Student: The target is a HAD family phosphatase from Bacteroidota: MQPVKNIIFDLGGVILNLDFAAAEKAFHEIGFEDFKDVFAGGHVTSFIKDYEVGIIDDDQFVKEIRNLTKQQNDDQLAIAAWNAMLVDFPKERVAFIKTLKKKYRLFLFSNTNAIHLRSFRKTFSETFEREIFDELFEKAYYSHEIKLRKPAKEAFDFVVKDAGLDASETLFIDDMLVNVEGAREAGLQAVQVTPGKSMLDLGL

The starting nanobody, numbered sequentially along its chain, is: EVQLQASGGGLVQAGGSLRLSCAASRSIFSGFTTGWYRQAPGKQRELVASIDGDGTTNYPDSVKGRFAISRDNAENTVYLQMNSLKPEDTAVYYCNTAGVLNMEFWGQGTQVTVSS

In silico complex, binder last:
Amino acid sequence: MQPVKNIIFDLGGVILNLDFAAAEKAFHEIGFEDFKDVFAGGHVTSFIKDYEVGIIDDDQFVKEIRNLTKQQNDDQLAIAAWNAMLVDFPKERVAFIKTLKKKYRLFLFSNTNAIHLRSFRKTFSETFEREIFDELFEKAYYSHEIKLRKPAKEAFDFVVKDAGLDASETLFIDDMLVNVEGAREAGLQAVQVTPGKSMLDLGL
Amino acid sequence: EVQLQASGGGLVQAGGSLRLSCAASRSIFSGFTTGWYRQAPGKQRELVASIDGDGTTNYPDSVKGRFAISRDNAENTVYLQMNSLKPEDTAVYYCNTAGVLNMEFWGQGTQVTVSS
């Protein structure tokens, strides 16, 4: 194993807490009862994937979400339900990232979308006295902006090349095993944050 | 509710073959990465084959050339053909598909036992 010089973090489930039950409840309250069934396949999965890689814009996405609900009269209700899964940034994770900056080049690579990005940037700024989330990293990569998503090998290849990194000296951290394996396929070192653990438990 | 059904495991002699199936209750494999993983007692779950949304496959060296993953979108099924099986391949085999929004779906395991 090569010594690690660079770290690429996932966001959701690694730095930012997510709550899928909150999303399920929020969608139920705007007339949508089968959250997991709808988001698990078919047309719904396709337009969410397209949104994550920037193929469809915010207006198109909100329209699709409203079409799934029985109460299709307010964009803000759809946006609020969409954002409900985004919870908070634990202060100890952010503090830990700041200590790692002394030893490593730090990057972020997140499968996300424009509506979520605006929301969690705002949450971060409010939590940390107007600090800017992206400044935790040398560069943050967002799937909808680079038009590539995990676990595709080409997405990791793009990030490594754009950041000027040696893949064999770069550690990727993600909570989803499929993404960890995608990074390994691209030649990165990779580790999973397993259920019940945090990035603080990784021995960095 | 999406359900992944893994089947095709069993007892086979070393050198033999098995074909595992991962059937989905609805169309969820197209456009996403699906993988077969295995876990032997006391070991961590490890990848043995993956197929991405455009059909590109990947295998670790321990099974490369012996295992082949394929996808049939019309049948909502992903397969793992396992040839030249070794006692070291004995494990519970699981299929997984990653969805959107940090969602993932795991099948229940199917036991593969390779006798020497």

Tutor: All the structures and outcomes here come from computational prediction, not measurement.

Student: The binder's V100, in CDR3, rests against the target's I48 and K49. Does V100M strengthen or weaken the predicted complex?

Tutor: It weakens it greatly. Methionine also reaches the target's E52 and R149, but the binder's L101 loses its backbone hydrogen bond to E52. The longer side chain probably displaces the neighboring backbone.

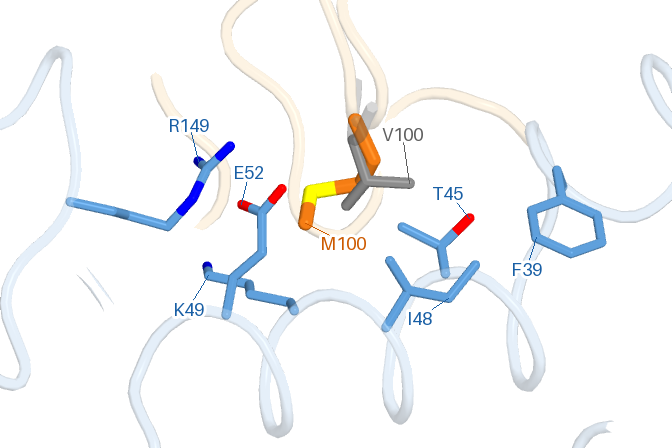
V100M near the target's I48, K49, E52 and R149, with the old side chain gray, the new one orange and target residues blue. Throughout, dashed lines are the polar contacts of just the one model drawn; the discussion ignores those that don't recur across predictions.

Student: The binder's I28, in CDR1, only grazes the target's A40 and G41. Give me a call on I28V: keep, cut, or indifferent?

Tutor: Keep; predicted binding improves, and this becomes the running best. Valine just brushes the target's F39, so the contacts leave the gain unexplained.

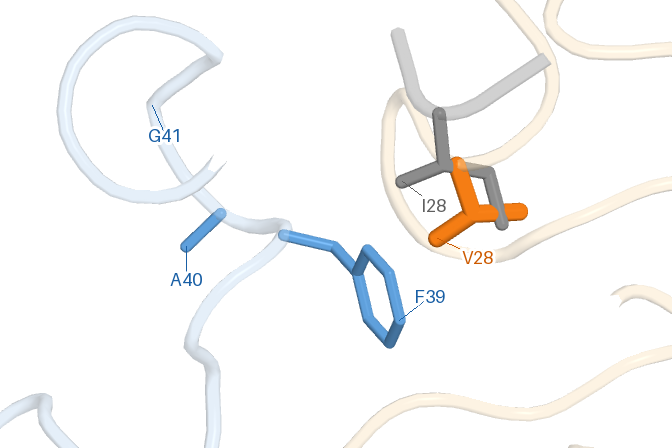
I28V beside the target's F39, A40 and G41.

Student: The binder's G31, in CDR1, hydrogen-bonds through its backbone to the target's K49. Which should bind more tightly, G31W or the running best?

Tutor: The running best should. Tryptophan keeps that bond and meets the target's G42 and T45, but the binder's F32 and T33 each lose a contact, and its G99 loses a hydrogen bond to the target's R149. The bulky ring may push the loops out of place.

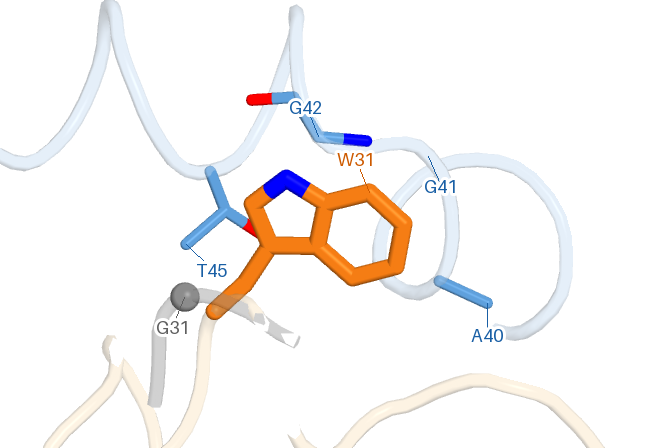
G31W near the target's G42 and T45, with the old binder laid onto the new pose.

Student: The binder's F32 lies against the target's T45 and K49. Its N102, in CDR3, touches the target's L18 and M176 and hydrogen-bonds to D175. What is the expected outcome of F32L+N102V?

Tutor: Binding is likely much impaired. The mutant cannot be placed reliably on the target. Losing an aromatic ring or a polar amide could matter, but this pair doesn't separate the two.

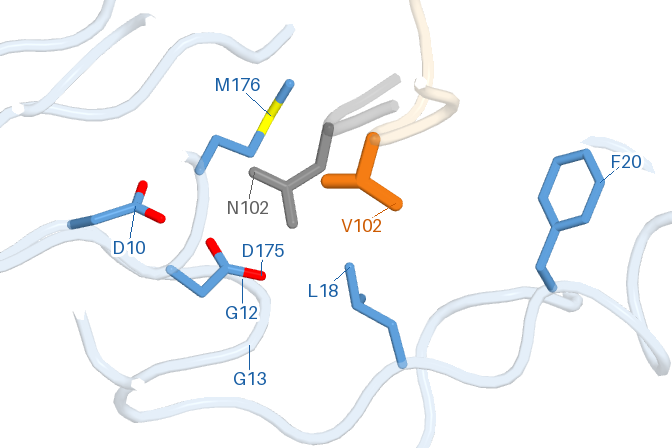
N102V with the target's L18, D175 and M176.

Student: The backbone of the binder's G99, in CDR3, hydrogen-bonds to the target's R149. Does G99N make the modelled complex stronger or weaker?

Tutor: Much weaker. The binder shifts, and asparagine merely skims the target's F39. The binder's M103 picks up the target's K36, while its F32, T33 and Y37 each lose a contact. The loop may need glycine's tiny size or unusual backbone freedom.

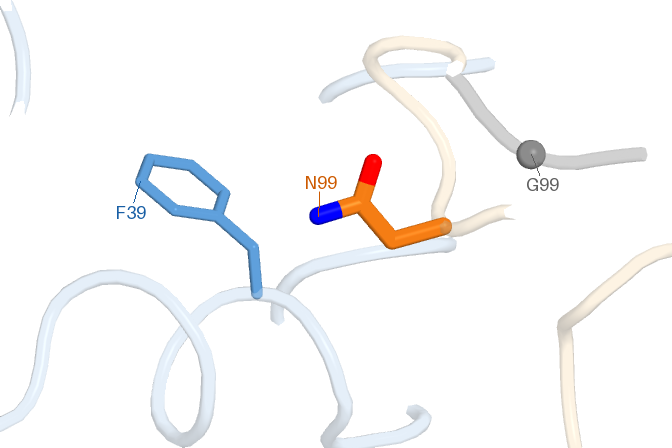
G99N beside the target's F39.

Student: The binder's A98, also in CDR3, sits against the target's V178. Would you keep or cut A98F?

Tutor: Cut; predicted binding falls sharply. Phenylalanine adds the target's M176, but the binder's T33 loses the target's P151 and V178, and its F32 loses K49. The ring seems to act as a wedge where a methyl group fits.

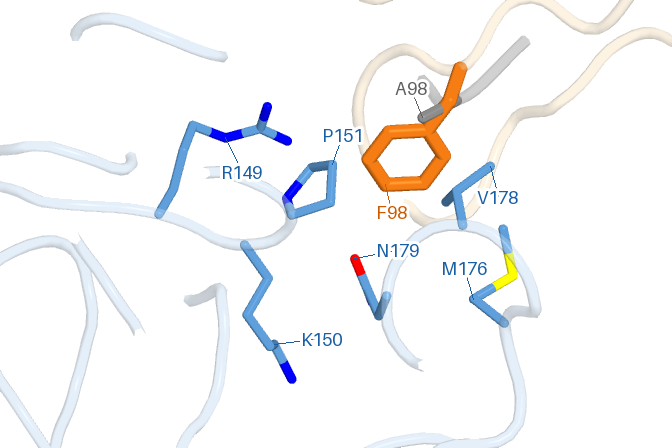
A98F near the target's P151, M176 and V178.

Student: In the running best, the binder's V100 touches the target's I48, K49 and E52. Which is predicted to bind more tightly, that design or V100E?

Tutor: The running best, by far; the mutant has no dependable placement. Pairing glutamate with K49 sounds attractive, but it would also put a longer, charged side chain beside greasy I48 and acidic E52, which may be the trouble.

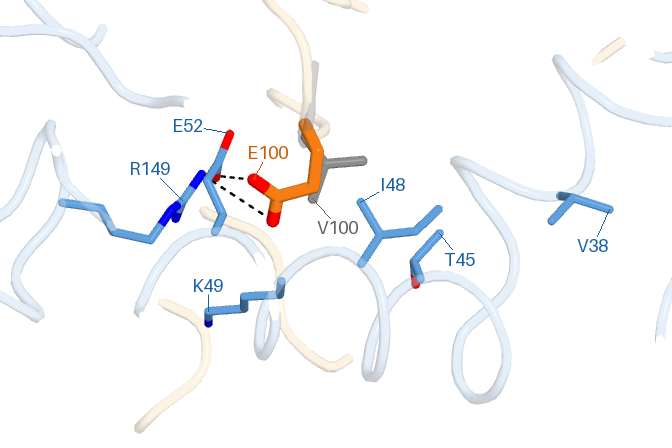
V100E with the target's I48, K49, E52 and R149.

Student: What do you expect from F32I alone, replacing the binder's ring against the target's T45 and K49?

Tutor: Binding is likely impaired. Isoleucine holds only T45, and the binder's backbone hydrogen bonds to the target's R149 and E52 disappear. The flat ring may brace CDR3 as well as cover K49, a job an aliphatic side chain apparently does less well.

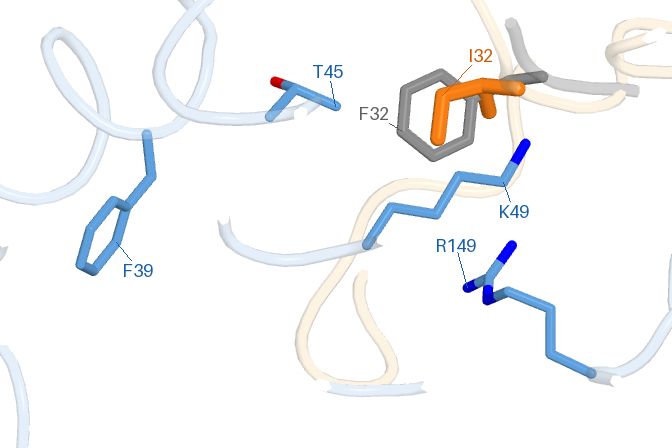
F32I near the target's T45, K49 and R149.

Student: The binder's S27, in CDR1, now grazes the target's F39, and its F105, in CDR3, leans on that residue. Does S27I+F105I strengthen or weaken the predicted complex?

Tutor: It weakens it. I27 meets the target's A40 and G41, and I105 touches A40 instead of F39. Losing the contact between aromatic rings could be the cost, though either replacement might be responsible.

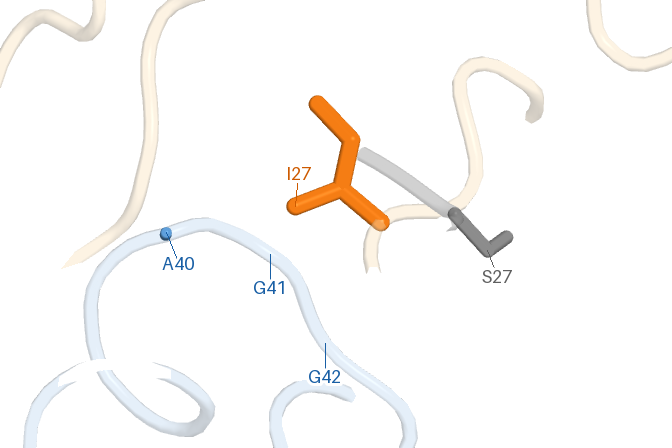
S27I beside the target's A40, G41 and G42.

Student: The binder's L101, in CDR3, nestles against the target's I48, W82 and M85, with a backbone hydrogen bond to E52. What is your call on L101A?

Tutor: Keep; predicted binding improves, giving a new running best. Alanine retains the hydrogen bond and touches the target's F39 and M85. The binder's framework R45 gains the target's L177, although other contacts go, including the bond from the binder's N102 to D175. A smaller side chain may let the loop settle more comfortably into this hydrophobic patch.

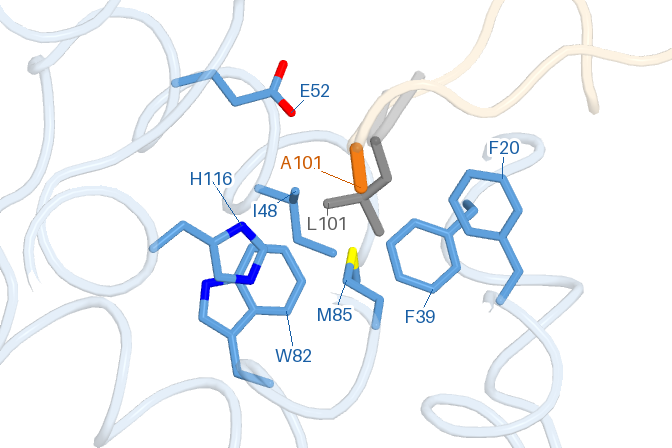
L101A among the target's F39, I48, E52, W82 and M85.

Student: The binder's V100 now touches the target's F39, T45, I48, K49 and E52. Which should bind more tightly, V100F or the running best?

Tutor: The running best, by a wide margin. Phenylalanine keeps F39 and I48 and reaches the target's W82, but gives up the rest. The binder's N102 gains hydrogen bonds, while its V2 and F105 leave the target's A40. Again, the site seems to suit something compact.

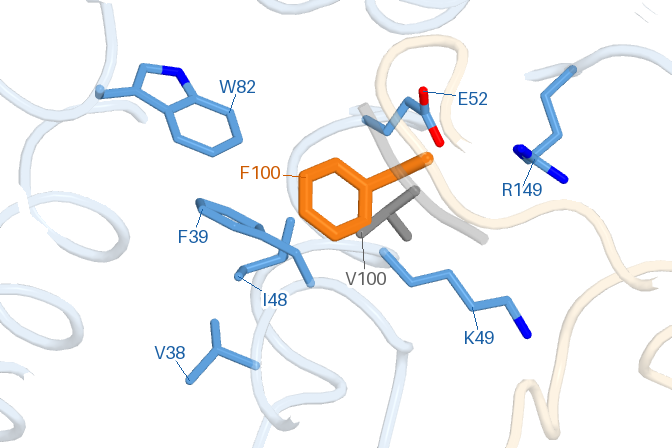
V100F near the target's F39, I48, K49 and W82.

Student: In CDR3, the binder's M103 touches the target's F20 and F39, and its F105 touches F39 and A40. What is the expected outcome of M103R+F105W?

Tutor: Binding is likely improved, and both go into the running best. Each keeps the same partners. The binder's V2 gains the target's D37, while its R26 loses a salt bridge there. Tryptophan's broader ring may cover F39 and A40 better, but this mutant alone cannot assign the credit.

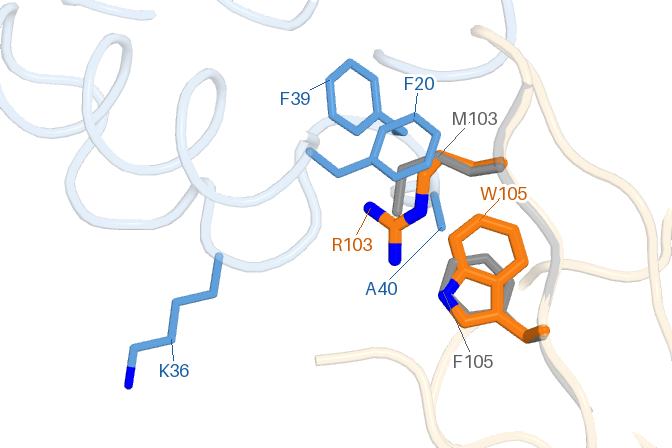
M103R+F105W with the target's F20, F39 and A40.

Student: The binder's N102 now touches just the target's L18. Does N102L strengthen or weaken the modelled complex?

Tutor: It weakens it. Leucine adds the target's F20, but the binder's V100 loses contact with E52 and its A101 with M85. Extra bulk may unseat those neighbors, and a greasy group may suit nearby acidic D175 poorly.

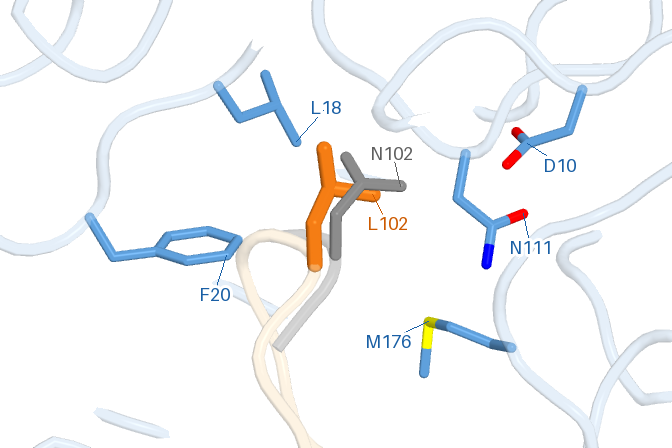
N102L near the target's D10, L18, F20 and M176.

Student: With the binder's V100 on the target's patch around I48, and its N102 on L18, is V100I+N102H a keep or a cut?

Tutor: Cut; predicted binding worsens greatly. Isoleucine keeps all of valine's partners, while histidine touches more of the target and hydrogen-bonds to its D175 and the backbone of G12. Those contacts don't explain the drop. Crowding is possible, but neither replacement can be singled out.

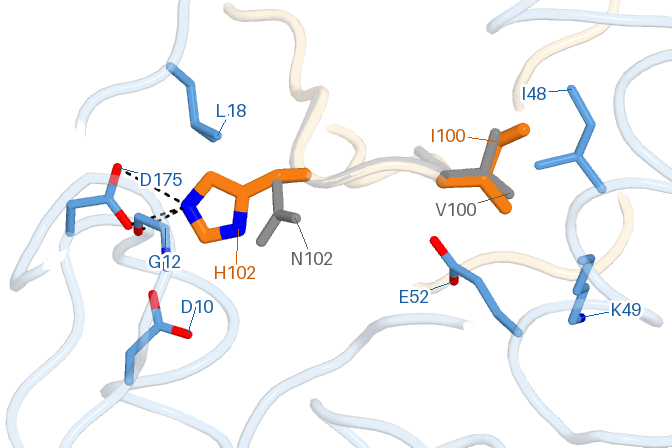
V100I+N102H with the target's G12, L18, I48, K49 and D175.

Student: The binder's R103 lies against the target's F20 and F39. Which is predicted to bind more tightly, R103M or the running best?

Tutor: Neither; they look equivalent, so arginine stays. Methionine touches the same rings, and the binder's R26 regains its salt bridge to the target's D37. Charge at 103 seems unimportant, which points to F105W as the source of the earlier pair's gain.

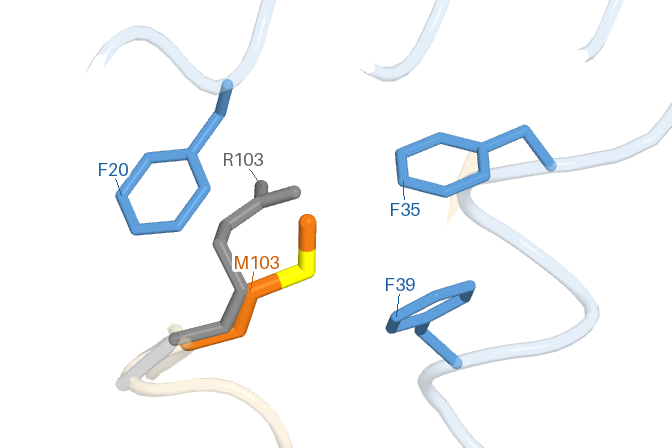
R103M beside the target's F20, F35 and F39.

Student: The binder's N58, in CDR2, rests on the target's E185 and hydrogen-bonds to it. What do you expect from N58S?

Tutor: Binding is likely comparable, so N58 stays. Serine keeps the hydrogen bond with less packing, suggesting that either small polar side chain will do.

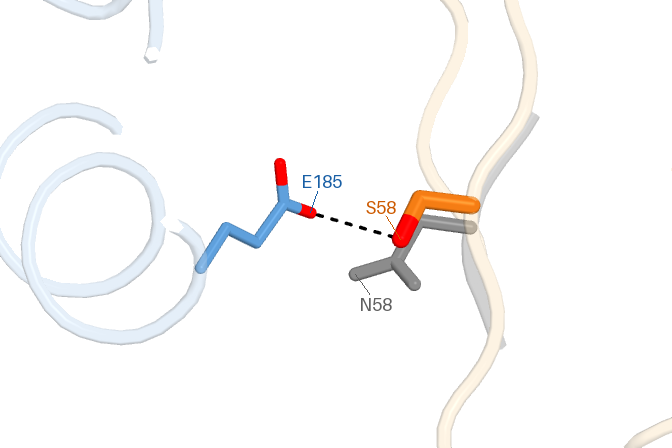
N58S beside the target's E185.

Student: Which design comes out best overall?

Tutor: The one carrying I28V+L101A+M103R+F105W, which has a confidently modelled interface and is predicted to bind far better than the start: EVQLQASGGGLVQAGGSLRLSCAASRSVFSGFTTGWYRQAPGKQRELVASIDGDGTTNYPDSVKGRFAISRDNAENTVYLQMNSLKPEDTAVYYCNTAGVANREWWGQGTQVTVSS

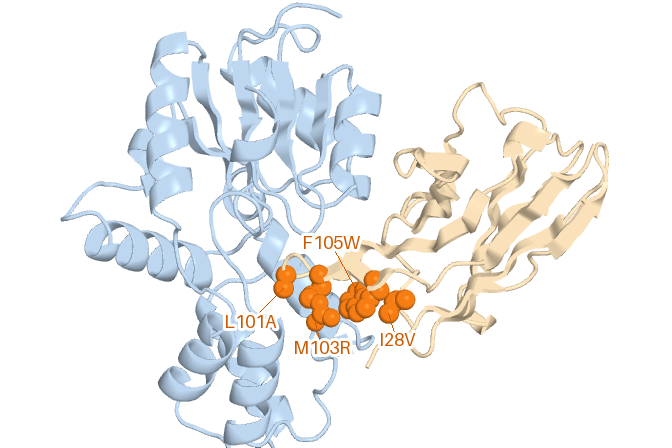
The whole final complex, with the target pale blue, the binder pale orange and side chains that differ from the start as orange spheres.

Student: So what does this target want from a binder?

Tutor: The predictions favor a compact CDR3 that carries the interface. That means alanine at 98, glycine at 99 bonding to the target's R149, valine at 100 against its I48 and K49, and alanine at 101 near its W82 and M85, with a backbone bond to E52. Asparagine is preferred over leucine at 102.

Aromatic rings are favored at the flanks: the binder's F32 on the target's T45 and K49, and its W105 on F39 and A40. In CDR1, glycine is preferred at 31 and valine at 28. The binder's position 103 accepts arginine or methionine, and 58 accepts asparagine or serine.

The predictions argue against added bulk at 31 and 98 through 100, a negative charge at 100, and an aliphatic side chain in place of the ring at 32. Extra contacts from one larger residue often come with losses among its neighbors, so judge each replacement by the whole interface.